# Mutating a nanobody against a Rhabditomorpha PDZ domain-containing protein

An aspartate, set just after a proline at a turn between strands, is the most distinctive residue of this site, offering a negative charge beside a largely nonpolar surface. The target is a PDZ domain-containing protein from Rhabditomorpha, possibly a single domain of it, and the binder is a nanobody. None of these binders has been made or assayed, so all structures and binding effects are predictions.

Target: MERVTVRMARSDRRTPWGFGVTEAPDGAVLIVNVIGGSLADRAGLRNGDVVDKLEDLDNLDINAVDRLLVTAHEKIELIVTRFVLTGNGKKWQKLPRKP

Starting nanobody: DVQLVESGGGVVQPGGSLRLSCVASGYDILAFFVGWYRQAPGKEREKVAHIITEDRINYADSAKGRFTISRDESKNTVYLQMNSLRPEDTAAYYCRAFNRLTLQYYWGQGTLVTVSS

Predicted structure:
């Protein structure tokens, strides 16, 4: 498990950041739908990251995160908690599918 | 299909302790946010404890100070340490896993805890 600081900037407010958020248990906010090649992807944001801070604010629920993202201008900074699978990290995505 | 296996339930006297274990069969437990729930006869299933991150652990009021949820990566296991057990803690205890990438929920079949003289 590691904490990651993610910073991204755009020169045109019409350019999307390239990620979404969703609610997880206990009101935690997860990063989802990171678009390959986007500002979010290039800045190092990853699906499954837990939002700890956005614009130096903590204790954010999904509504607060949404509001901050809508009102953001040219740059944002996130601090996320990322799970890194230890010793066997390559197995965490190994879901048996159709036989 | 993720299969959750709980263990550690049993019969114990008031004031006693039990440790419950939860393993996701064939998967790394770190892929999930894990919680413990319980259901006494005739009552609704209720949250006992959730572990989101090592710094984001939430307990029900009834569990605070007596129960501890923890994760051991080396054993691929999430635990619920239950101390100072009371008769009202008698219930079936269920592990729930939330896959943080697929957003799917999974339930175990439960382990029975009975606290009686």

Numbering is sequential along each chain rather than by an antibody convention. In the starting model, that aspartate, target D26, forms a salt bridge with binder K47 and hydrogen bonds with binder H50 and N58. Binder F33 and F98 cover target A24 and L30, while binder R100 reaches target F83. Each candidate is compared with the parent, the best design up to that point.

## D28T/L30R/R56N

With D28T/L30R/R56N, predicted affinity decreases sharply. In the parent, CDR1 residue D28 rests against target L85, binder L30 grazes target F83 through T86, and R56 in CDR2 meets target A28. The candidate cannot be docked reliably, so its contacts are unknown and no single mutation can be blamed.

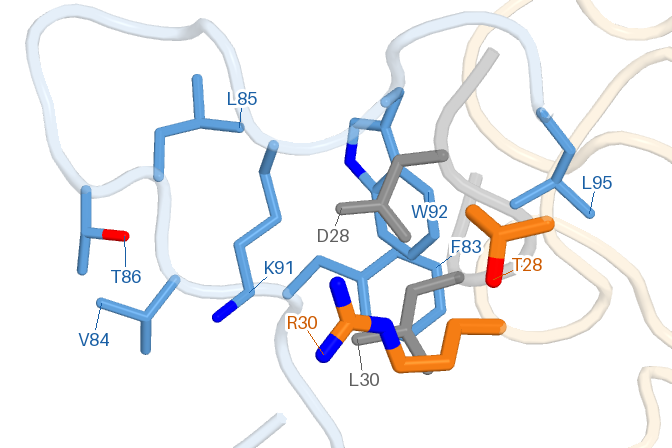
L30R and D28T near target F83, V84, L85 and T86, with old side chains in gray, new ones in orange and target residues in blue. Each close-up shows one of several predicted models, with close polar atoms joined by dashes; the text goes by what most predictions agree on, which may be fewer bonds.

## T53L

T53L in CDR2 is predicted to diminish binding. Leucine touches target M1 and T81, as threonine does. Elsewhere, binder F33 gains target P25 and binder L101 loses target N47. The larger side chain may nudge the nanobody out of place, but the local contacts do not explain the result.

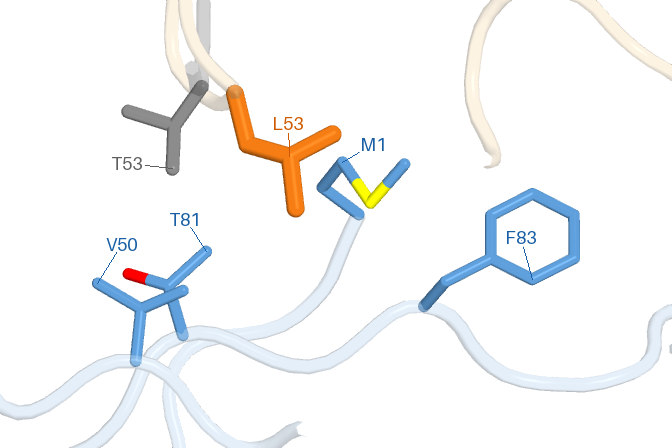
T53L with target M1, V50, T81 and F83.

## F33I/E54D

F33I/E54D comes out ahead in the prediction and becomes the parent. The CDR1 phenylalanine spreads over target A24, L30, V50 and F83, whereas isoleucine sits against target P25 in a shifted pose. In CDR2, the shorter D54 keeps glutamate's contact with target M1. Smaller side chains may let the nanobody settle more favorably, though the two contributions cannot be separated.

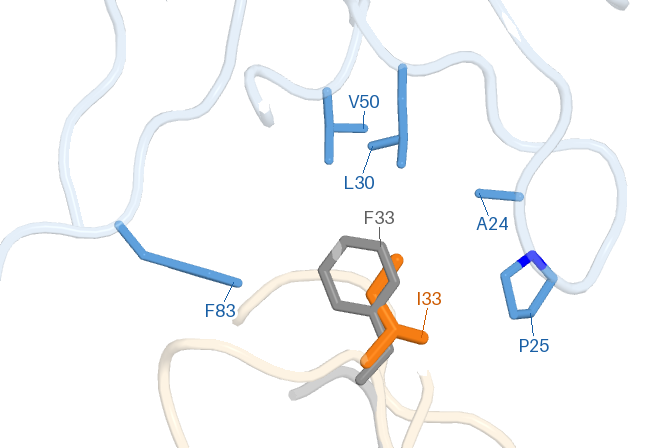
F33I with target A24, P25, L30, V50 and F83.

## D28S/N99F

Predicted affinity decreases with D28S/N99F. Serine only brushes target L85, against which aspartate rests, and CDR3 position 99 has no lasting target contact as either asparagine or phenylalanine. Binder A31 gains target F83 and binder R100 hydrogen-bonds to the backbone of target T81, while binder T53 loses target M1. These mixed changes offer no clear cause, although the added ring finds no partner on the target.

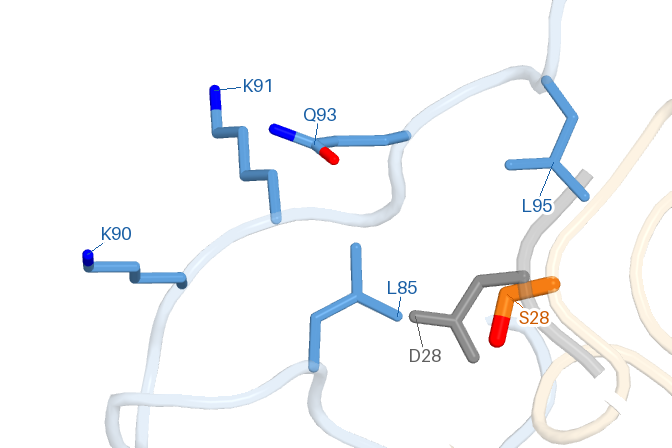
D28S with target L85, K90, K91, Q93 and L95.

## D28S/L30E/H50N

D28S/L30E/H50N is predicted to boost binding, and all three mutations are carried forward. Binder S28 gives up target L85, but binder E30 lies against target F83, which leucine only skims. In CDR2, N50 loses histidine's contact with target P25 yet preserves the hydrogen bond to target D26, a role that suits a compact amide.

Binder A31 also gains target F83, binder I52 gains target D26, and binder R56 hydrogen-bonds to the backbone of target V51, while binder T53 loses target M1. Because D28S also occurs in the preceding, less favorable candidate, its own effect is unresolved.

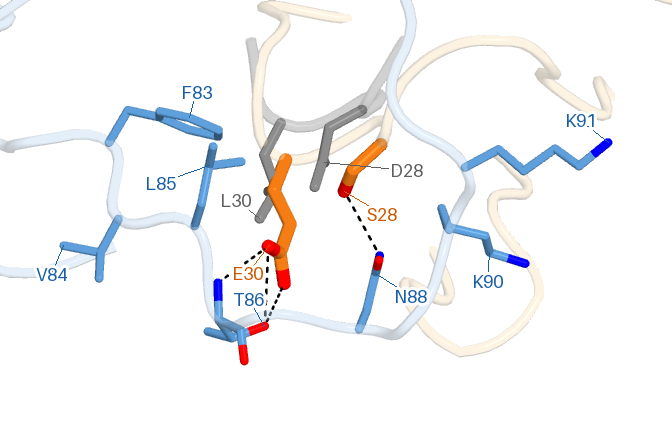
L30E and D28S with target F83, V84, L85, T86 and N88.

## D55Q

Predicted affinity increases with D55Q, making this candidate the parent. The CDR2 aspartate forms a salt bridge with target R3, whereas glutamine lies along that arginine and hydrogen-bonds to it. Neighboring binder D54 takes over the salt bridge. An acid paired with a neutral amide plausibly engages the arginine more fully, with less repulsion than two adjacent acids.

CDR1 rearranges too. Binder E30 and A31 leave target F83, E30 meets target T86, and binder S28 reaches target G89.

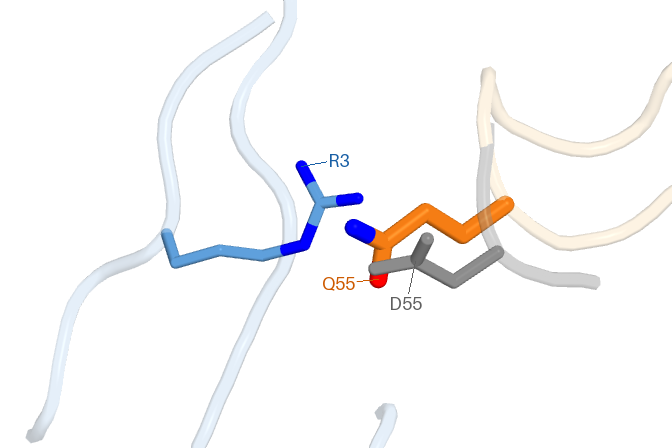
D55Q with target R3.

## E30D/F98L/Y105R

E30D/F98L/Y105R falls far behind in the prediction. In the parent, binder E30 touches target L85 and hydrogen-bonds to both the side chain and backbone of target T86. In CDR3, F98 covers target A24, P25 and L30, and Y105 grazes target P25. No dependable complex emerges for the candidate. A shorter acid might miss T86 and leucine might cover less nonpolar surface, but neither effect is isolated.

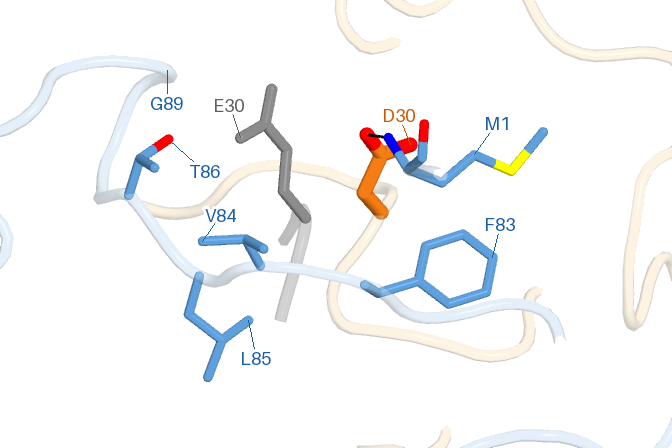
E30D with target F83, V84, L85, T86 and G89.

## L103V

L103V is predicted to diminish binding greatly, despite its conservative chemistry. The CDR3 leucine rests on target T22, while valine makes no sustained target contact. Binder E30 also stops resting against target T86, and framework E73 loses a backbone hydrogen bond to target W92. Valine seems too short to reach T22, and losing that support may loosen distant parts of the interface.

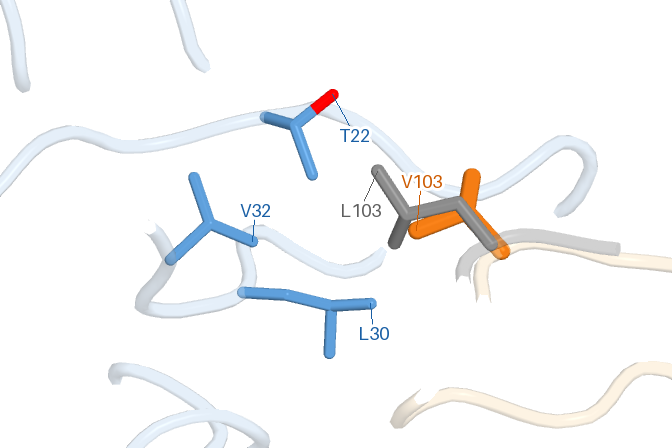
L103V with target T22, L30 and V32.

## I52V/R100Y

For I52V/R100Y, predicted affinity decreases steeply. The parent's I52 in CDR2 lies against target P25 and D26, and its R100 in CDR3 extends across target L30, G48 and F83. The candidate's placement is too uncertain to show new contacts. Valine may underfill its space, or a rigid tyrosine ring may fail to follow the path of arginine's flexible chain.

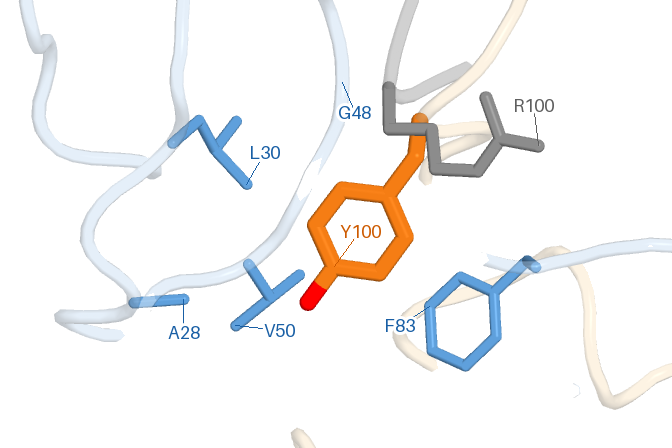
R100Y with target A28, L30, G48, V50 and F83.

## F32W/R100E

F32W/R100E also comes out far behind in the prediction. Binder F32 in CDR1 has only a glancing contact with target F83, while binder R100 spans target L30, G48 and F83. The model finds no convincing arrangement for the candidate. Both replacements of R100 accompany large setbacks, which suggests that arginine's reach or charge matters, but each comes with another mutation.

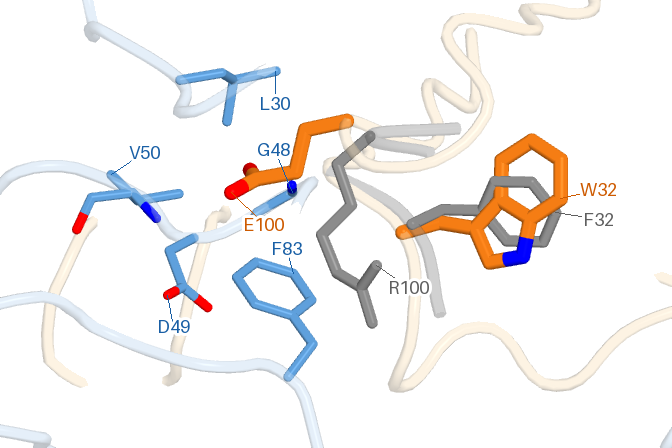
R100E and F32W, with the variant laid onto the parent's pose, near target L30, G48, D49, V50 and F83.

## I52P/N58V/F98L

I52P/N58V/F98L is predicted to diminish binding severely. In the parent, binder I52 touches target P25 and D26, binder N58 hydrogen-bonds to D26, and binder F98 covers target A24, P25 and L30. The candidate has no trustworthy binding geometry. Valine's side chain cannot donate a hydrogen bond, proline may distort CDR2, and leucine lacks the broad ring, so any of the three could contribute.

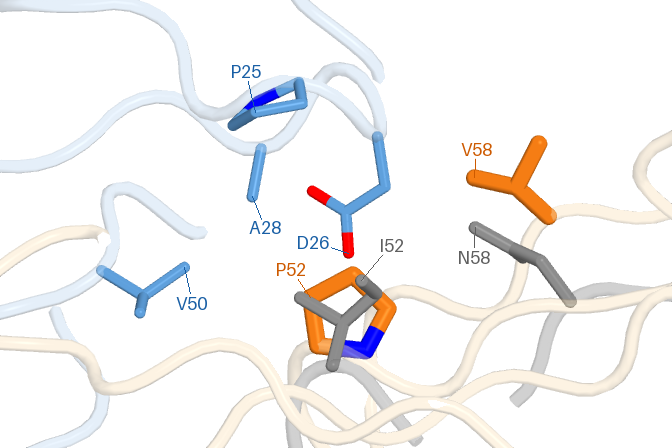
I52P and N58V with target P25, D26, A28 and V50.

## R56L

R56L alone produces a large decrease in predicted affinity. The binder's arginine hydrogen-bonds to the backbone of target V51 and forms a salt bridge with target D52. Leucine can do neither and keeps no regular contact with the target. Binder D54 also loses its salt bridge to target R3, Q55 no longer lies along R3, and binder S28 leaves target G89. R56 therefore appears to hold CDR2 in position for its neighbors.

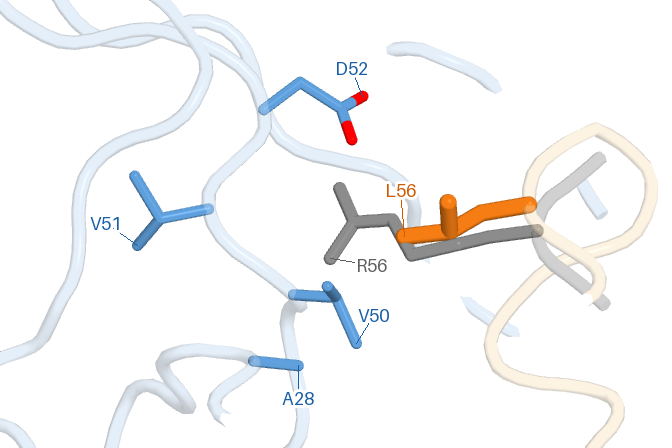
R56L with target A28, V50, V51 and D52.

## A31F/R56F/R96F

The A31F/R56F/R96F candidate lands far behind in the prediction. In the parent, A31 in CDR1 skims target F83 and L85, R56 binds target V51 and D52, and R96 in CDR3 rests on target P25. The new complex cannot be modelled with confidence. Losing R56 may be sufficient, given R56L, so little can be concluded about the other two phenylalanines.

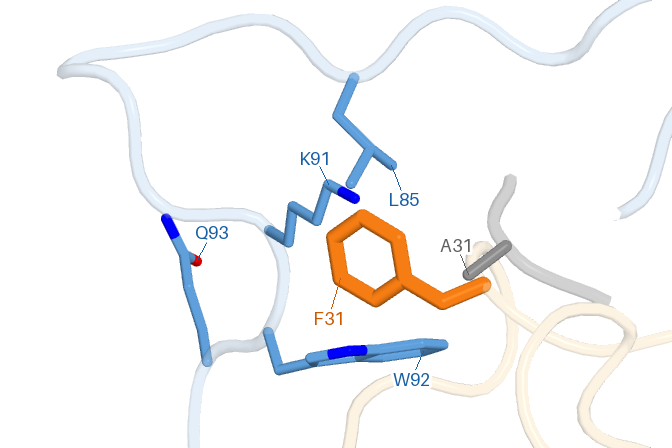
A31F with target L85, K91, W92 and Q93.

## R96E

Predicted affinity decreases with R96E. Arginine lies against target P25, which glutamate scarcely reaches. Binder Y105 gains P25, but binder I52 and N58 no longer sit snugly against target D26, and binder E30 eases away from target T86. A shorter, negative side chain may be a poor match for a turn that carries its own acid.

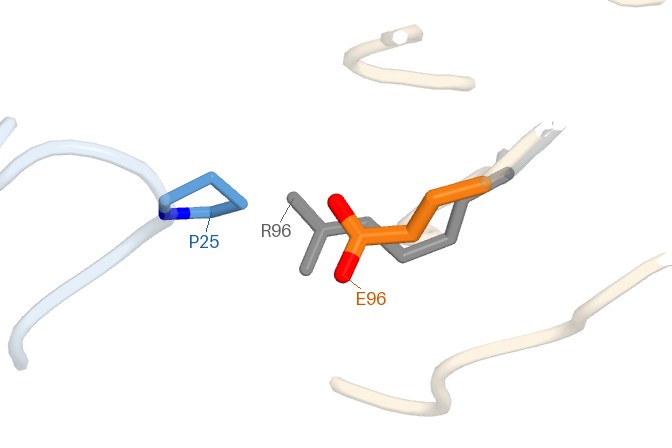
R96E with target P25.

## G26K/T53K/R56P

G26K/T53K/R56P is predicted to diminish binding substantially. The parent's G26 in CDR1 lightly touches target W92 through L95, its T53 rests on target V50 and T81, and its R56 binds target V51 and D52. The candidate's orientation remains unresolved. Proline cannot reproduce arginine's polar interactions, a likely cause, although the two long lysines may add crowding.

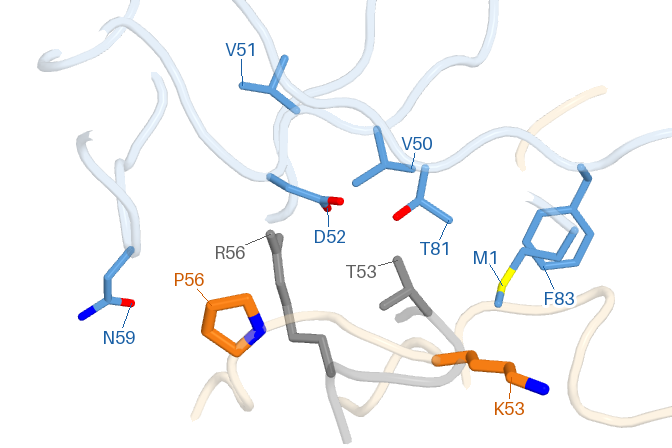
T53K and R56P with target M1, V50, V51, D52 and T81.

## E30F

E30F leaves predicted affinity about unchanged, and the parent is retained. Phenylalanine gives up glutamate's contact with target L85 and its hydrogen bonds to target T86, and only brushes target F83. Binder S28 loses target G89, and binder E73 loses its backbone bond to target W92. In exchange, binder Y27 meets target P96, and binder A31 and F32 meet target L95. These new contacts may offset the losses, suggesting that CDR1 has more than one way to engage the target's C-terminal segment.

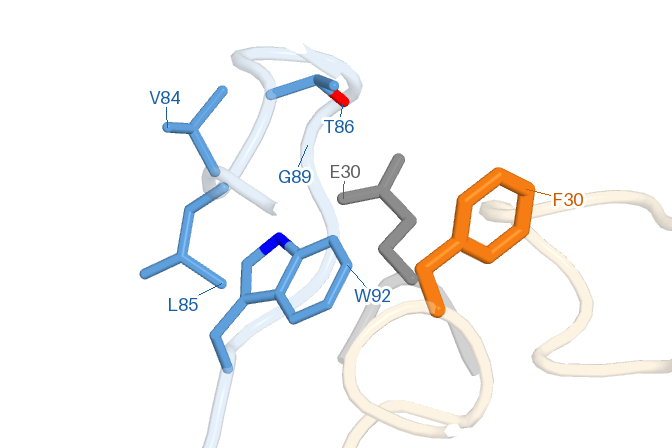
E30F with target V84, L85, T86, G89 and W92.

## The resulting design

The best design overall is the D55Q candidate, which carries D28S/L30E/F33I/H50N/E54D/D55Q relative to the start. It comes out far ahead of the starting nanobody in the prediction, and its interface is modelled with confidence.

Final nanobody: DVQLVESGGGVVQPGGSLRLSCVASGYSIEAFIVGWYRQAPGKEREKVANIITDQRINYADSAKGRFTISRDESKNTVYLQMNSLRPEDTAAYYCRAFNRLTLQYYWGQGTLVTVSS

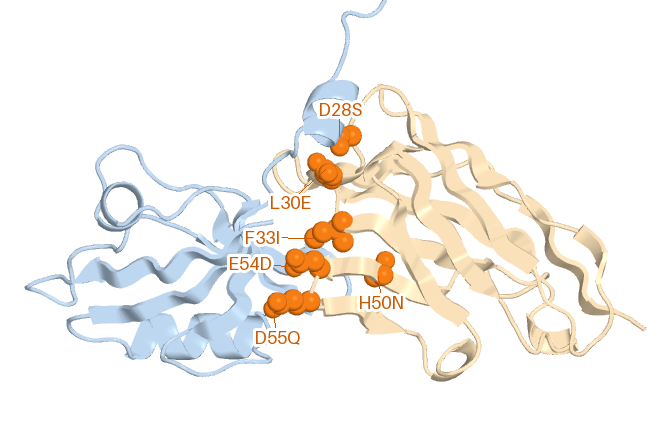
The whole final complex, with the target in pale blue, the binder in pale orange and side chains that differ from the start as orange spheres.

## What the target asks of a binder

The predictions favor a polar CDR2 matched to the target's charges. The clearest evidence, from single mutations, supports arginine at binder position 56 for target V51 and D52, and glutamine at 55, beside aspartate at 54, for target R3. In the best model, target D26 is held by lysine at binder position 47 and hydrogen-bonding amides at 50 and 58.

On the nonpolar surface, the predictions favor leucine at binder position 103 to reach target T22, and arginine over glutamate at 96 beside target P25. Binder I33, I52, F98 and R100 together cover target A24, P25, L30 and F83, though their individual importance is less certain because they change only in combination with other positions. Binder position 30 is more permissive, with glutamate and phenylalanine predicted to serve about equally.

The changes to avoid, according to the predictions, are replacing binder R56 with a nonpolar residue, shortening L103, reversing the charge of R96 and enlarging T53 to leucine. Replacing F98 or R100 also warrants caution, as every candidate that does so loses much of its predicted affinity.